The target is CRISPR system Cms protein Csm2 from Thermosyntropha: MAQTAAKSQDLIERARSIVEDMKGNDGKLAITTSQIRKFLAGVNRLENKYRIFKNDYISQHGRKPDKLPAEMEQEIRFLEVKLIYQVGRENNNYKKEKLKQFYNHLAPDIKNIGNNPEKFEEFCRLMEAITAFHKYEGGGE

We start from this nanobody, numbered sequentially along its chain: EVQLVESGGGLVQAGGSLRLSCVASGITIEKRYMAWYRQPPGNERDWVATIHRGRTYYADSVKGRFTVSRDNAKNTLYLQMNSLEPEDTATYYCWDSRNNIWGQGTLVTVSS

Here is the predicted structure of the unmutated complex.
């Protein structure tokens, strides 16, 4: 119980810190949900793909898988491309820097998932929290 | 132009302590989102600890044993590691999120 509560709090605080870095000096969010929409959709699609794989694996083997499906490692790495694309197309220097900082915050986590299901699930939970804080702060469409 | 240089790694017995340093140049580390990661032999890099403004966050495996801090006057990030265990054996890396820049790493070996 205490460990679960502490883990949830650290995840929330990491997400809050990341969203705070997306704010400008005026306290307003510099990037919108529409700018990161394809990235978020990619994360959700992969999460759903893993959930189906995990349930089937447990049904057949009676335990959770030790590794992600073979093709998912590359699909997860490709999530970075969706953010890099948005950085490259942003013409406002200030907003571009904030998008780049958002990408930089996530890049180590994405790169270090490898084929590890626990790291992937943690990443998905982090993204859920980031999305929630971004919407709460008025990130908009 | 931006460089992070780690030091302080070495061989230590289980239960011991080490303090790692990360000296930054080309940036001012005050208030920045910075982190320590570690890479155990033959494995991926794992997040260890983050400092952002006045807040610190820790991986469950090190919480209560490790403390991240910084000295703004020296432009240096620290990782105080106490009650070290063999599972803490890894190369430790300092990371600056804004530039996505890593140091060269410093090896910590914890013997039983």
């Amino acid at each position: 119980m205490a460990q679960t509560a502490a883990k949830s709090q650290d995840l929330i605080e990491r997400a809050r810190s990341i969203v705070e870095d997306m704010k400008g000096n005026d306290g307003k969010l510099a990037i919108t949900t529409s700018q990161i929409r394809k990235f978020l959709a990619g994360v959700n699609r992969l999460e759903n793909k893993y959930r189906i794989f995990k349930n089937d694996y447990i049904s057949q083997h009676g335990r959770k898988p030790d590794k992600l499906p073979a093709e998912m490692e590359q699909e997860i790495r490709f999530l970075e491309v969706k953010l890099i694309y948005q950085v490259g197309r942003e013409n406002n220097n200030y907003k571009k820097e904030k998008l780049k900082q958002f990408y930089n915050h996530l890049a180590p986590d994405i790169k270090n998932i490898g084929n590890n299901p626990e790291k992937f699930e943690e990443f998905c939970r982090l993204m859920e929290a980031i999305t929630a804080f971004h919407k709460y702060e008025g990130g908009g469409e | 132009e931006v460089q992070l240089v780690e030091s302080g790694g070495g061989l230590v017995q289980a239960g011991g302590s080490l303090r790692l340093s990360c000296v930054a140049s080309g940036i001012t580390i005050e208030k920045r989102y910075m982190a320590w990661y570690r890479q155990p032999p033959g494995n991926e890099r794992d997040w260890v600890a983050t400092i952002h403004r006045g807040r610190t966050y820790y991986a469950d495996s090190v919480k209560g044993r490790f403390t991240v801090s910084r000295d703004n006057a020296k432009n240096t990030l620290y990782l105080q590691m106490n009650s070290l265990e063999p599972e803490d054996t890894a190369t430790y890396y300092c990371w600056d999120s804004r530039n996505n820049i890593w140091g060269q790493g410093t090896l910590v070996t914890v013997s039983s």

All the structures and effects we discuss are computed predictions, not measurements, and real binding may differ.

## Candidate 1: Lys31Gly, Arg53Asn, Arg98Asn

We begin with a mutation in each binding loop: Lys31Gly in CDR1, Arg53Asn in CDR2 and Arg98Asn in CDR3. This candidate is predicted to bind much better than the start, so we carry all three forward.

Positions 31 and 53 make no lasting target contact before or after. Asn98 rests against the target's Gln101, as the arginine does, but loses a backbone hydrogen bond to target Asn104. Elsewhere, binder Tyr33 and Ser97 gain contacts with target Asp21, while binder Asp46, His52 and Tyr57 lose polar interactions. Shedding positive charge may help, but we cannot credit any single mutation.

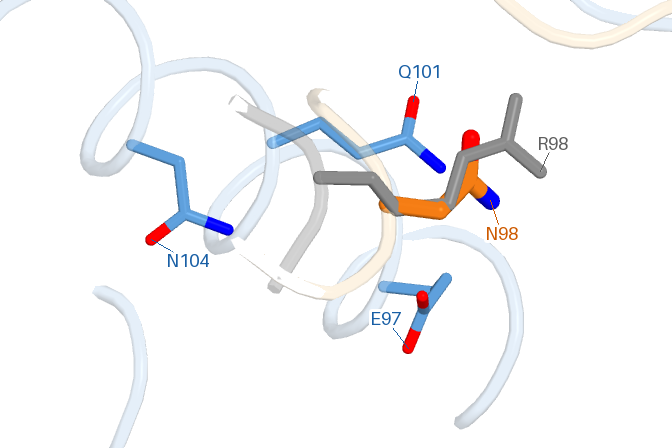
Arg98Asn, with the old side chain in gray, the new one in orange, and target residues Glu97, Gln101 and Asn104 in blue. Only one of the repeated predictions is pictured each time, with dashes for its possible hydrogen bonds; the text follows the consensus of the predictions, so the two can differ.

## Candidate 2: Tyr33Thr, His52Tyr, Ser97Leu

Next come Tyr33Thr, His52Tyr and Ser97Leu, again one per loop, which together are expected to reduce affinity sharply. In the best design so far, Tyr33 hydrogen bonds to target Ser17, His52 lies against target Glu20, and Ser97 hydrogen bonds to target Asp21. Leucine has no hydroxyl to offer that carboxylate, but the candidate cannot be placed reliably, so the cause stays open.

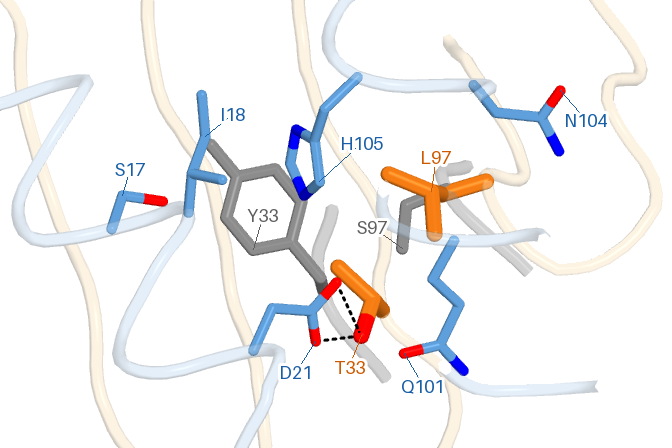
Ser97Leu and Tyr33Thr near target residues including Ser17, Asp21, Asn104 and His105.

## Candidate 3: Tyr33Ala

With Tyr33Ala alone, we expect a much weaker binder. Besides bonding to the target's Ser17, the tyrosine spreads its ring across Ser17, Asp21 and His105. Alanine reaches only Asp21. Binder Tyr57 picks up a hydrogen bond to target Glu20, apparently too little to compensate.

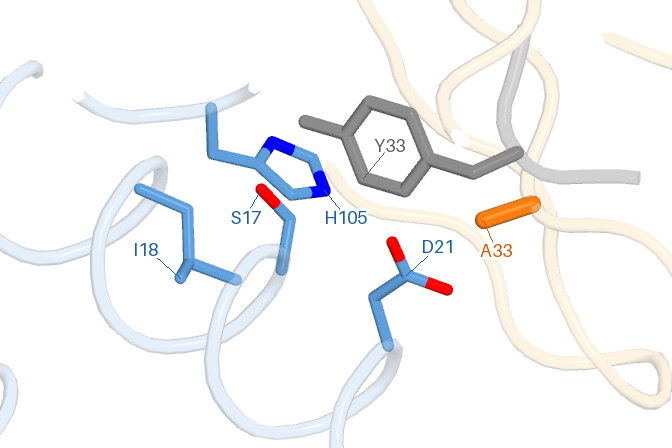
Tyr33Ala beside the target's Ser17, Ile18, Asp21 and His105.

## Candidate 4: Asn98Gly

Over in CDR3, the Asn98Gly candidate is predicted to bind far worse. It removes the side chain that meets target Gln101, and no dependable binding arrangement emerges. Either the lost contact or glycine's extra flexibility could be responsible.

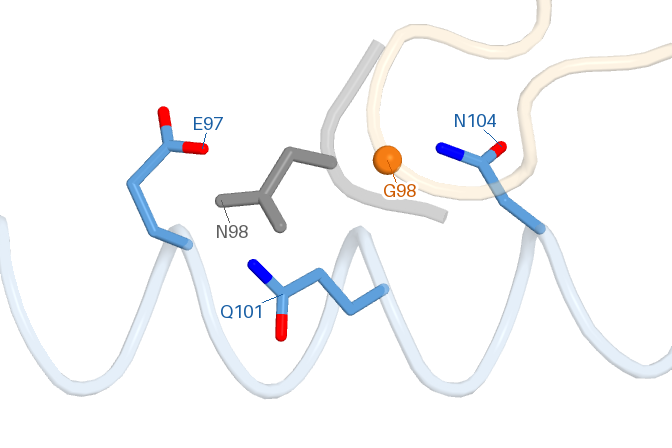
Asn98Gly with target residues Glu97, Gln101 and Asn104.

## Candidate 5: Asn98Ala

What about Asn98Ala? It too is expected to reduce affinity greatly, again leaving the binder's position uncertain. Since alanine lacks glycine's unusual freedom, flexibility alone seems an unlikely explanation. Position 98 may need enough side chain to reach target Gln101.

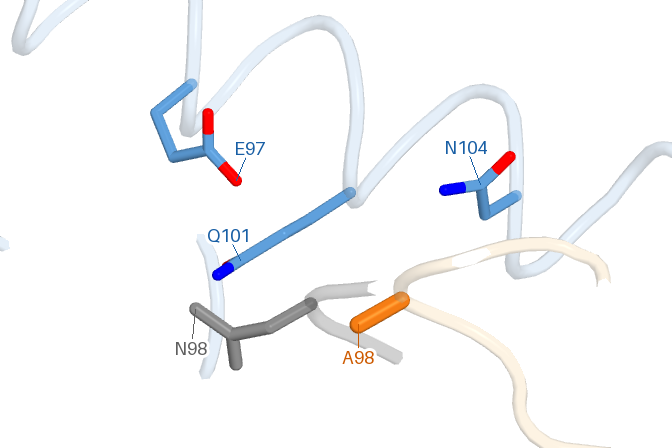
Asn98Ala near the target's Glu97, Gln101 and Asn104.

## Candidate 6: Tyr57Arg, Tyr58Trp, Ala59Pro

Three adjacent CDR2 mutations, Tyr57Arg, Tyr58Trp and Ala59Pro, give a candidate predicted to bind much worse. The original residues follow a target helix: Tyr57 against its Arg16 and Ser17, Tyr58 grazing its Glu13, and Ala59 against its Asp10. We have no trustworthy new contacts, though arginine could repel target Arg16 and proline could distort the backbone.

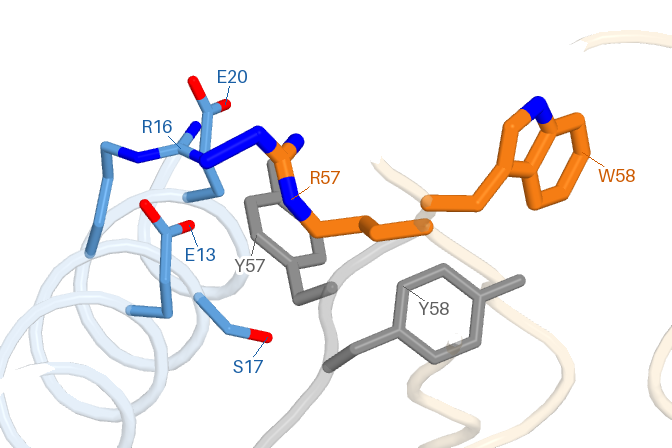
Tyr57Arg and Tyr58Trp alongside target Glu13, Arg16, Ser17 and Glu20.

## Candidate 7: Tyr33Ser, Asn98Tyr, Asn100Ala

Combine Tyr33Ser in CDR1 with Asn98Tyr and Asn100Ala in CDR3, and the result is expected to be a weaker binder. Ser33 hydrogen bonds to target Asp21 but gives up the tyrosine's contacts with Ser17 and His105. Tyr98 keeps touching target Gln101 and adds a hydrogen bond to target Glu97, while Ala100 preserves the contact with target Asn104. Binder Ser97 also gains a bond to Gln101. These additions may cushion the loss of the ring at 33, though we cannot separate the effects.

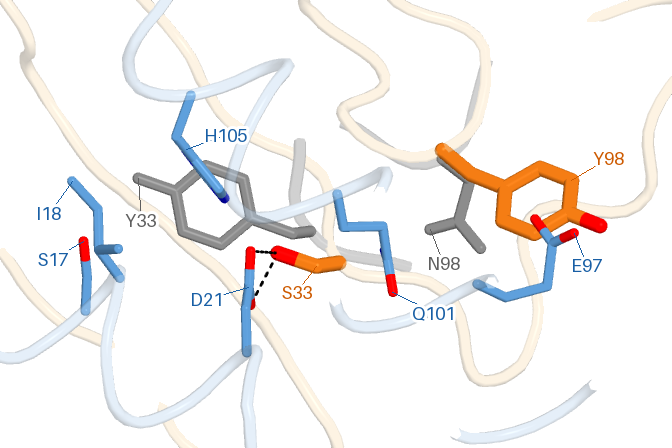
Tyr33Ser and Asn98Tyr among target residues including Ser17, Asp21, Glu97 and Gln101.

## Candidate 8: His52Arg, Trp95Thr, Ser97Lys

His52Arg in CDR2, with Trp95Thr and Ser97Lys in CDR3, is expected to reduce affinity severely. In the best design so far, His52 meets target Glu20, Trp95 covers target Asn104 and His105, and Ser97 bonds to target Asp21. Positive charges might seem suited to those acidic residues, yet no convincing complex forms. Crowding by long side chains or loss of the broad tryptophan ring could explain it.

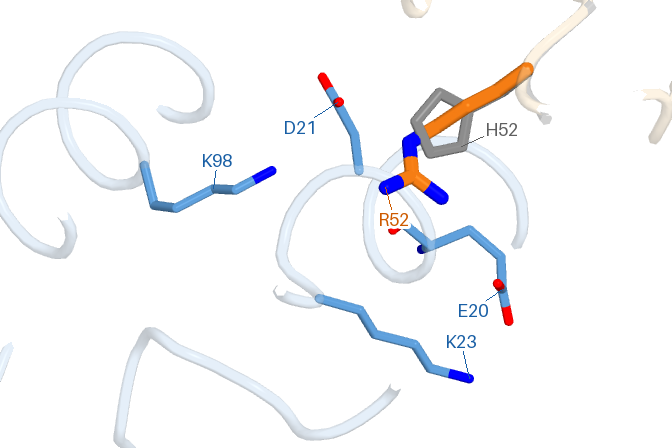
His52Arg, laid onto the earlier design's pose, near target Glu20, Asp21, Lys23 and Lys98.

## Candidate 9: Tyr58Ile

With Tyr58Ile in CDR2, the nanobody is predicted to bind far worse, and it finds no reliable placement. The tyrosine only brushes target Glu13, so its contacts do not explain so large a loss.

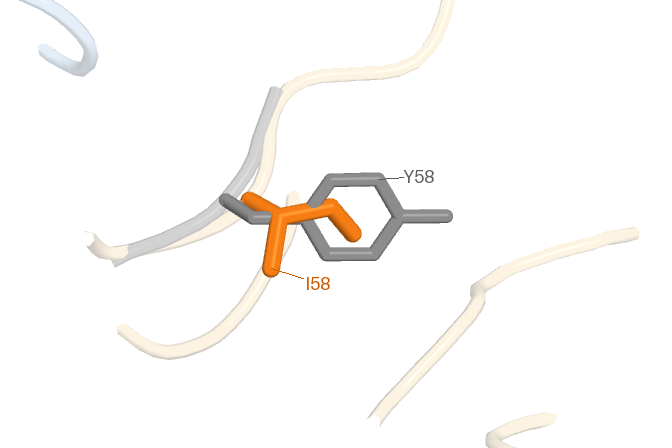
Tyr58Ile laid onto the earlier design's pose, with no target residue close enough to draw.

## Candidate 10: Asn99Asp

Asn99Asp, in CDR3, is expected to enhance affinity, and this becomes the best design so far. Both side chains only skim target Asn104, so the contacts offer no explanation. Aspartate adds negative charge with little change in shape, which might improve longer-range electrostatics or the loop's conformation.

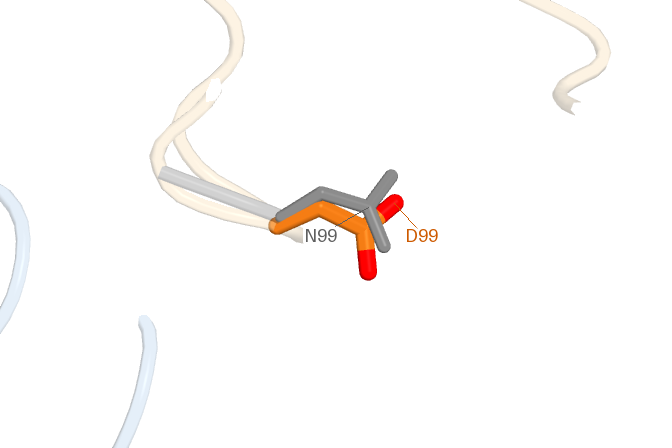
Asn99Asp, with no target residue near enough to appear.

## Candidate 11: Tyr33Arg

Keeping Asp99, we try Tyr33Arg, and the prediction is for much worse binding. Tyrosine's fit against the target's Ser17, Asp21 and His105 gives way to an unresolved interface. Arginine could in principle pair with Asp21, but charge seems a poor substitute for the ring and hydroxyl.

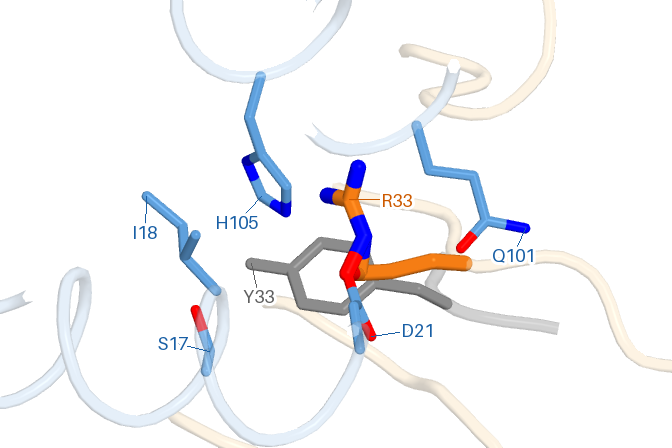
Tyr33Arg with target Ser17, Ile18, Asp21, Gln101 and His105.

## Candidate 12: Tyr57Phe

Tyr57Phe removes a hydroxyl from CDR2 and is expected to give a far weaker binder. Where tyrosine lies against target Arg16 and Ser17, phenylalanine meets Asp10, Glu13, Arg14 and Ser17, and the whole binder shifts. Binder Tyr33 trades its bond to target Ser17 and contact with Asp21 for interactions with Arg14 and Ile18, while binder Tyr37 loses its bond to Arg14. The hydroxyl may therefore favor the original alignment.

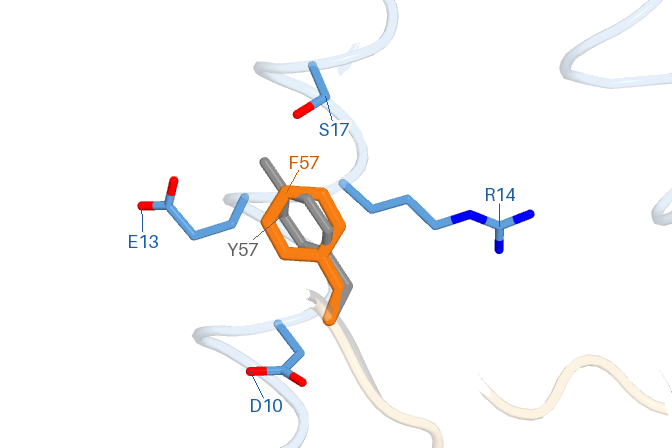
Tyr57Phe, with the old binder laid onto the new pose, beside target Asp10, Glu13, Arg14 and Ser17.

## Candidate 13: His52Tyr

Now we see His52Tyr by itself, and it is expected to reduce affinity substantially. Histidine sits against the target's Glu20 and Asp21, whereas the tyrosine version cannot be positioned with confidence. Perhaps there is no room for a larger ring.

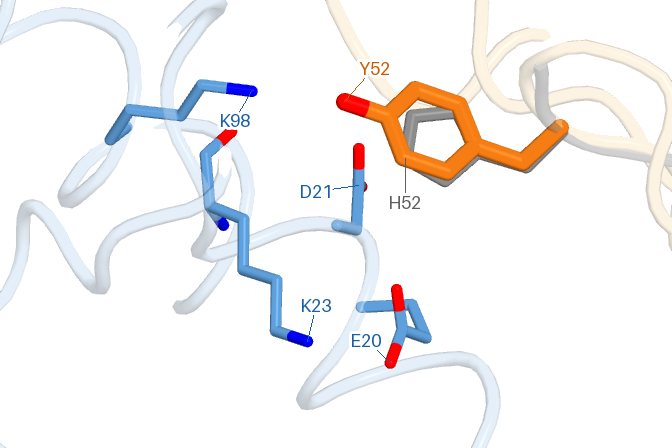
His52Tyr, laid onto the earlier design's pose, with target Glu20, Asp21, Lys23 and Lys98.

## Candidate 14: Asp99Gln

Back in CDR3, Asp99Gln yields a candidate predicted to bind much worse, with no clear binding geometry. Aspartate's marginal contact with target Asn104 cannot account for that. Because the earlier asparagine is also neutral and supports a defined complex, glutamine's length may matter as well as the lost charge.

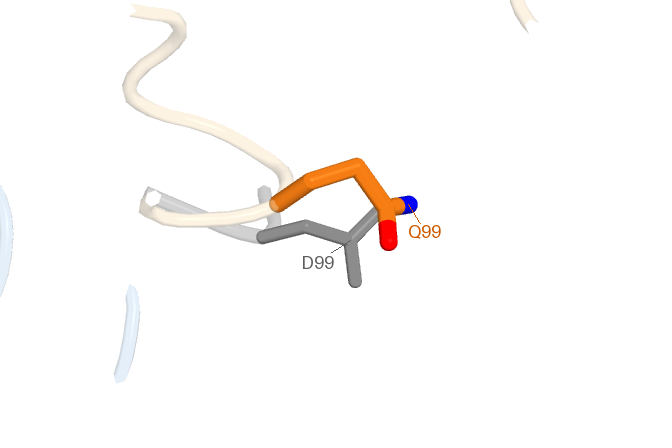
Asp99Gln, with no target residue within drawing range.

## Candidate 15: Ala59Gly

From Ala59Gly in CDR2, we expect a much weaker binder. Alanine makes only a glancing contact with target Asp10, too little to explain the drop, and the new interface is uncertain. Glycine may loosen this stretch of backbone.

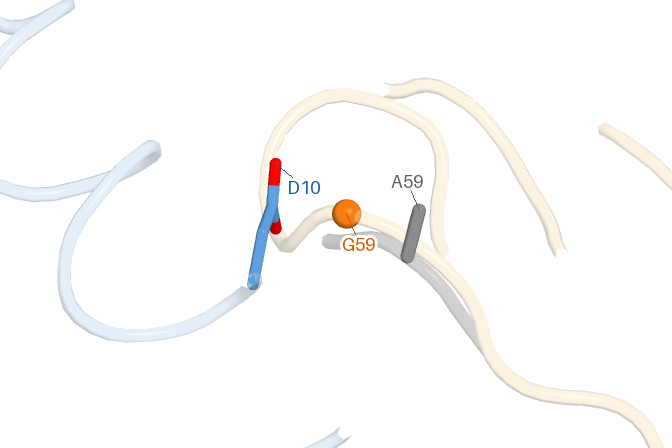
Ala59Gly next to the target's Asp10.

## Candidate 16: Tyr33His

Tyr33His puts a different aromatic ring in CDR1, and this candidate is predicted to bind far worse. No reliable complex emerges. Histidine is shorter and more polar, so it may be unable to bond to target Ser17 while also covering Asp21 and His105, as tyrosine does.

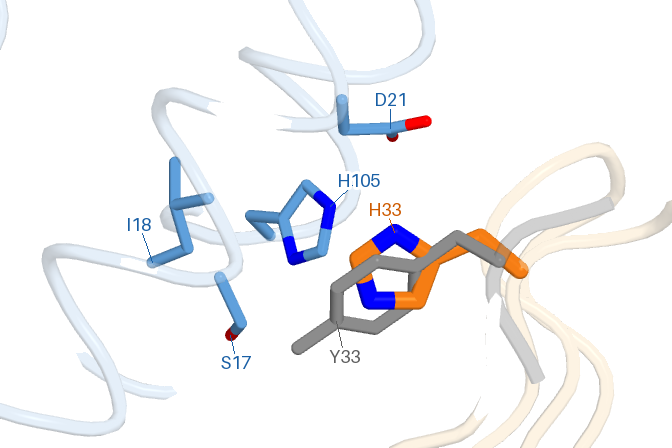
Tyr33His near target Ser17, Ile18, Asp21 and His105.

## Candidate 17: Tyr33Asn, Arg55Gly, Tyr58Asp

Together, Tyr33Asn in CDR1 and Arg55Gly and Tyr58Asp in CDR2 are expected to reduce affinity greatly. Asn33 hydrogen bonds to target Asp21 but no longer reaches Ser17 or His105. Gly55 forfeits a salt bridge to target Glu20, although it also removes a positive charge near target Lys23. Asp58, like the tyrosine, hardly meets target Glu13, but binder Asp60 now sits close to that like charge. Several penalties may add up, despite a new bond from binder Tyr57 to Glu20.

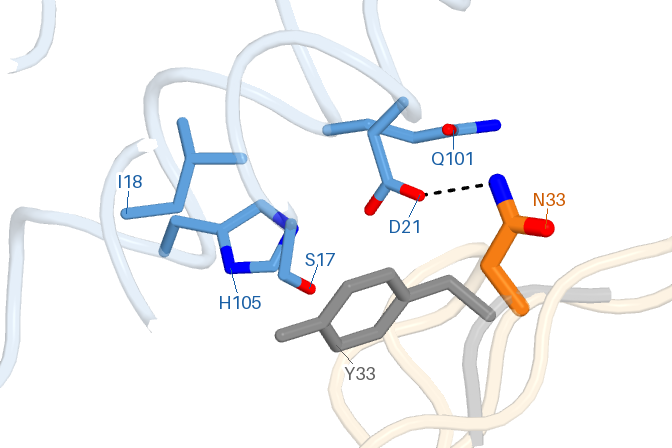
Tyr33Asn among target Ser17, Ile18, Asp21, Gln101 and His105.

## Candidate 18: His52Val

With His52Val in CDR2, the nanobody is predicted to bind better, and we keep the mutation. Valine retains histidine's contacts with target Glu20 and Asp21. Its binder neighbor Asn53 now settles against Glu20, hydrogen bonding to both its backbone and side chain. A compact residue plausibly lets the loop approach more closely, which fits the predicted losses with tyrosine and, in combination, arginine.

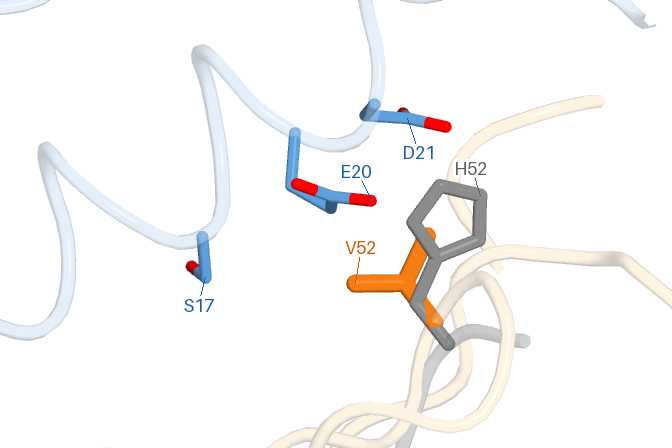
His52Val beside the target's Ser17, Glu20 and Asp21.

## What this target asks of a binder

Candidate 18 is the best overall, carrying Lys31Gly, His52Val, Arg53Asn, Arg98Asn and Asn99Asp. Its interface is confidently modelled, and it is expected to be a much stronger binder than the start.

Here is its sequence: EVQLVESGGGLVQAGGSLRLSCVASGITIEGRYMAWYRQPPGNERDWVATIVNGRTYYADSVKGRFTVSRDNAKNTLYLQMNSLEPEDTATYYCWDSNDNIWGQGTLVTVSS

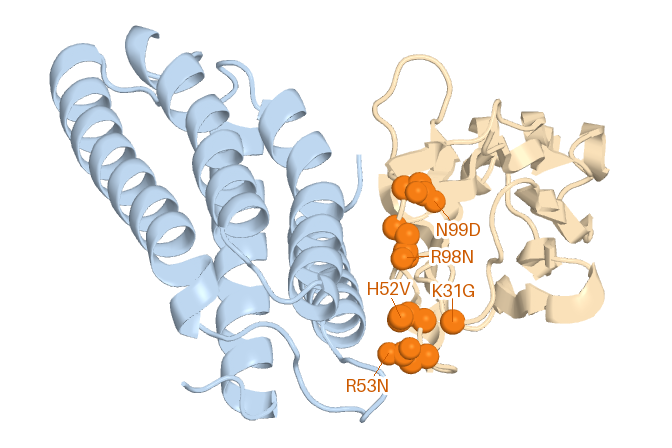
The whole final complex, with the target in pale blue, the binder in pale orange, and side chains that differ from the start as orange spheres.

The predictions favor tyrosine at binder position 33, spanning target Ser17, Asp21 and His105. In CDR2, they favor compact Val52, hydrogen-bonding Asn53 and positive Arg55 around target Glu20, with Tyr57 against target Arg16 and Ser17. In CDR3, broad Trp95 and small, polar Ser97 meet target Asn104 and His105, though neither is tested alone. Asn98 reaches target Gln101, and short, acidic Asp99 is preferred. The unchanged framework adds Tyr37 and Trp47 at target Arg14, and a salt bridge from Glu44 to target Lys119.

The predictions argue against replacing the binder's Tyr33, removing the hydroxyl at 57, enlarging 52, trimming 98 to alanine or glycine, or putting glutamine at 99. They also favor keeping Tyr58 and Ala59, even though both touch the target only lightly.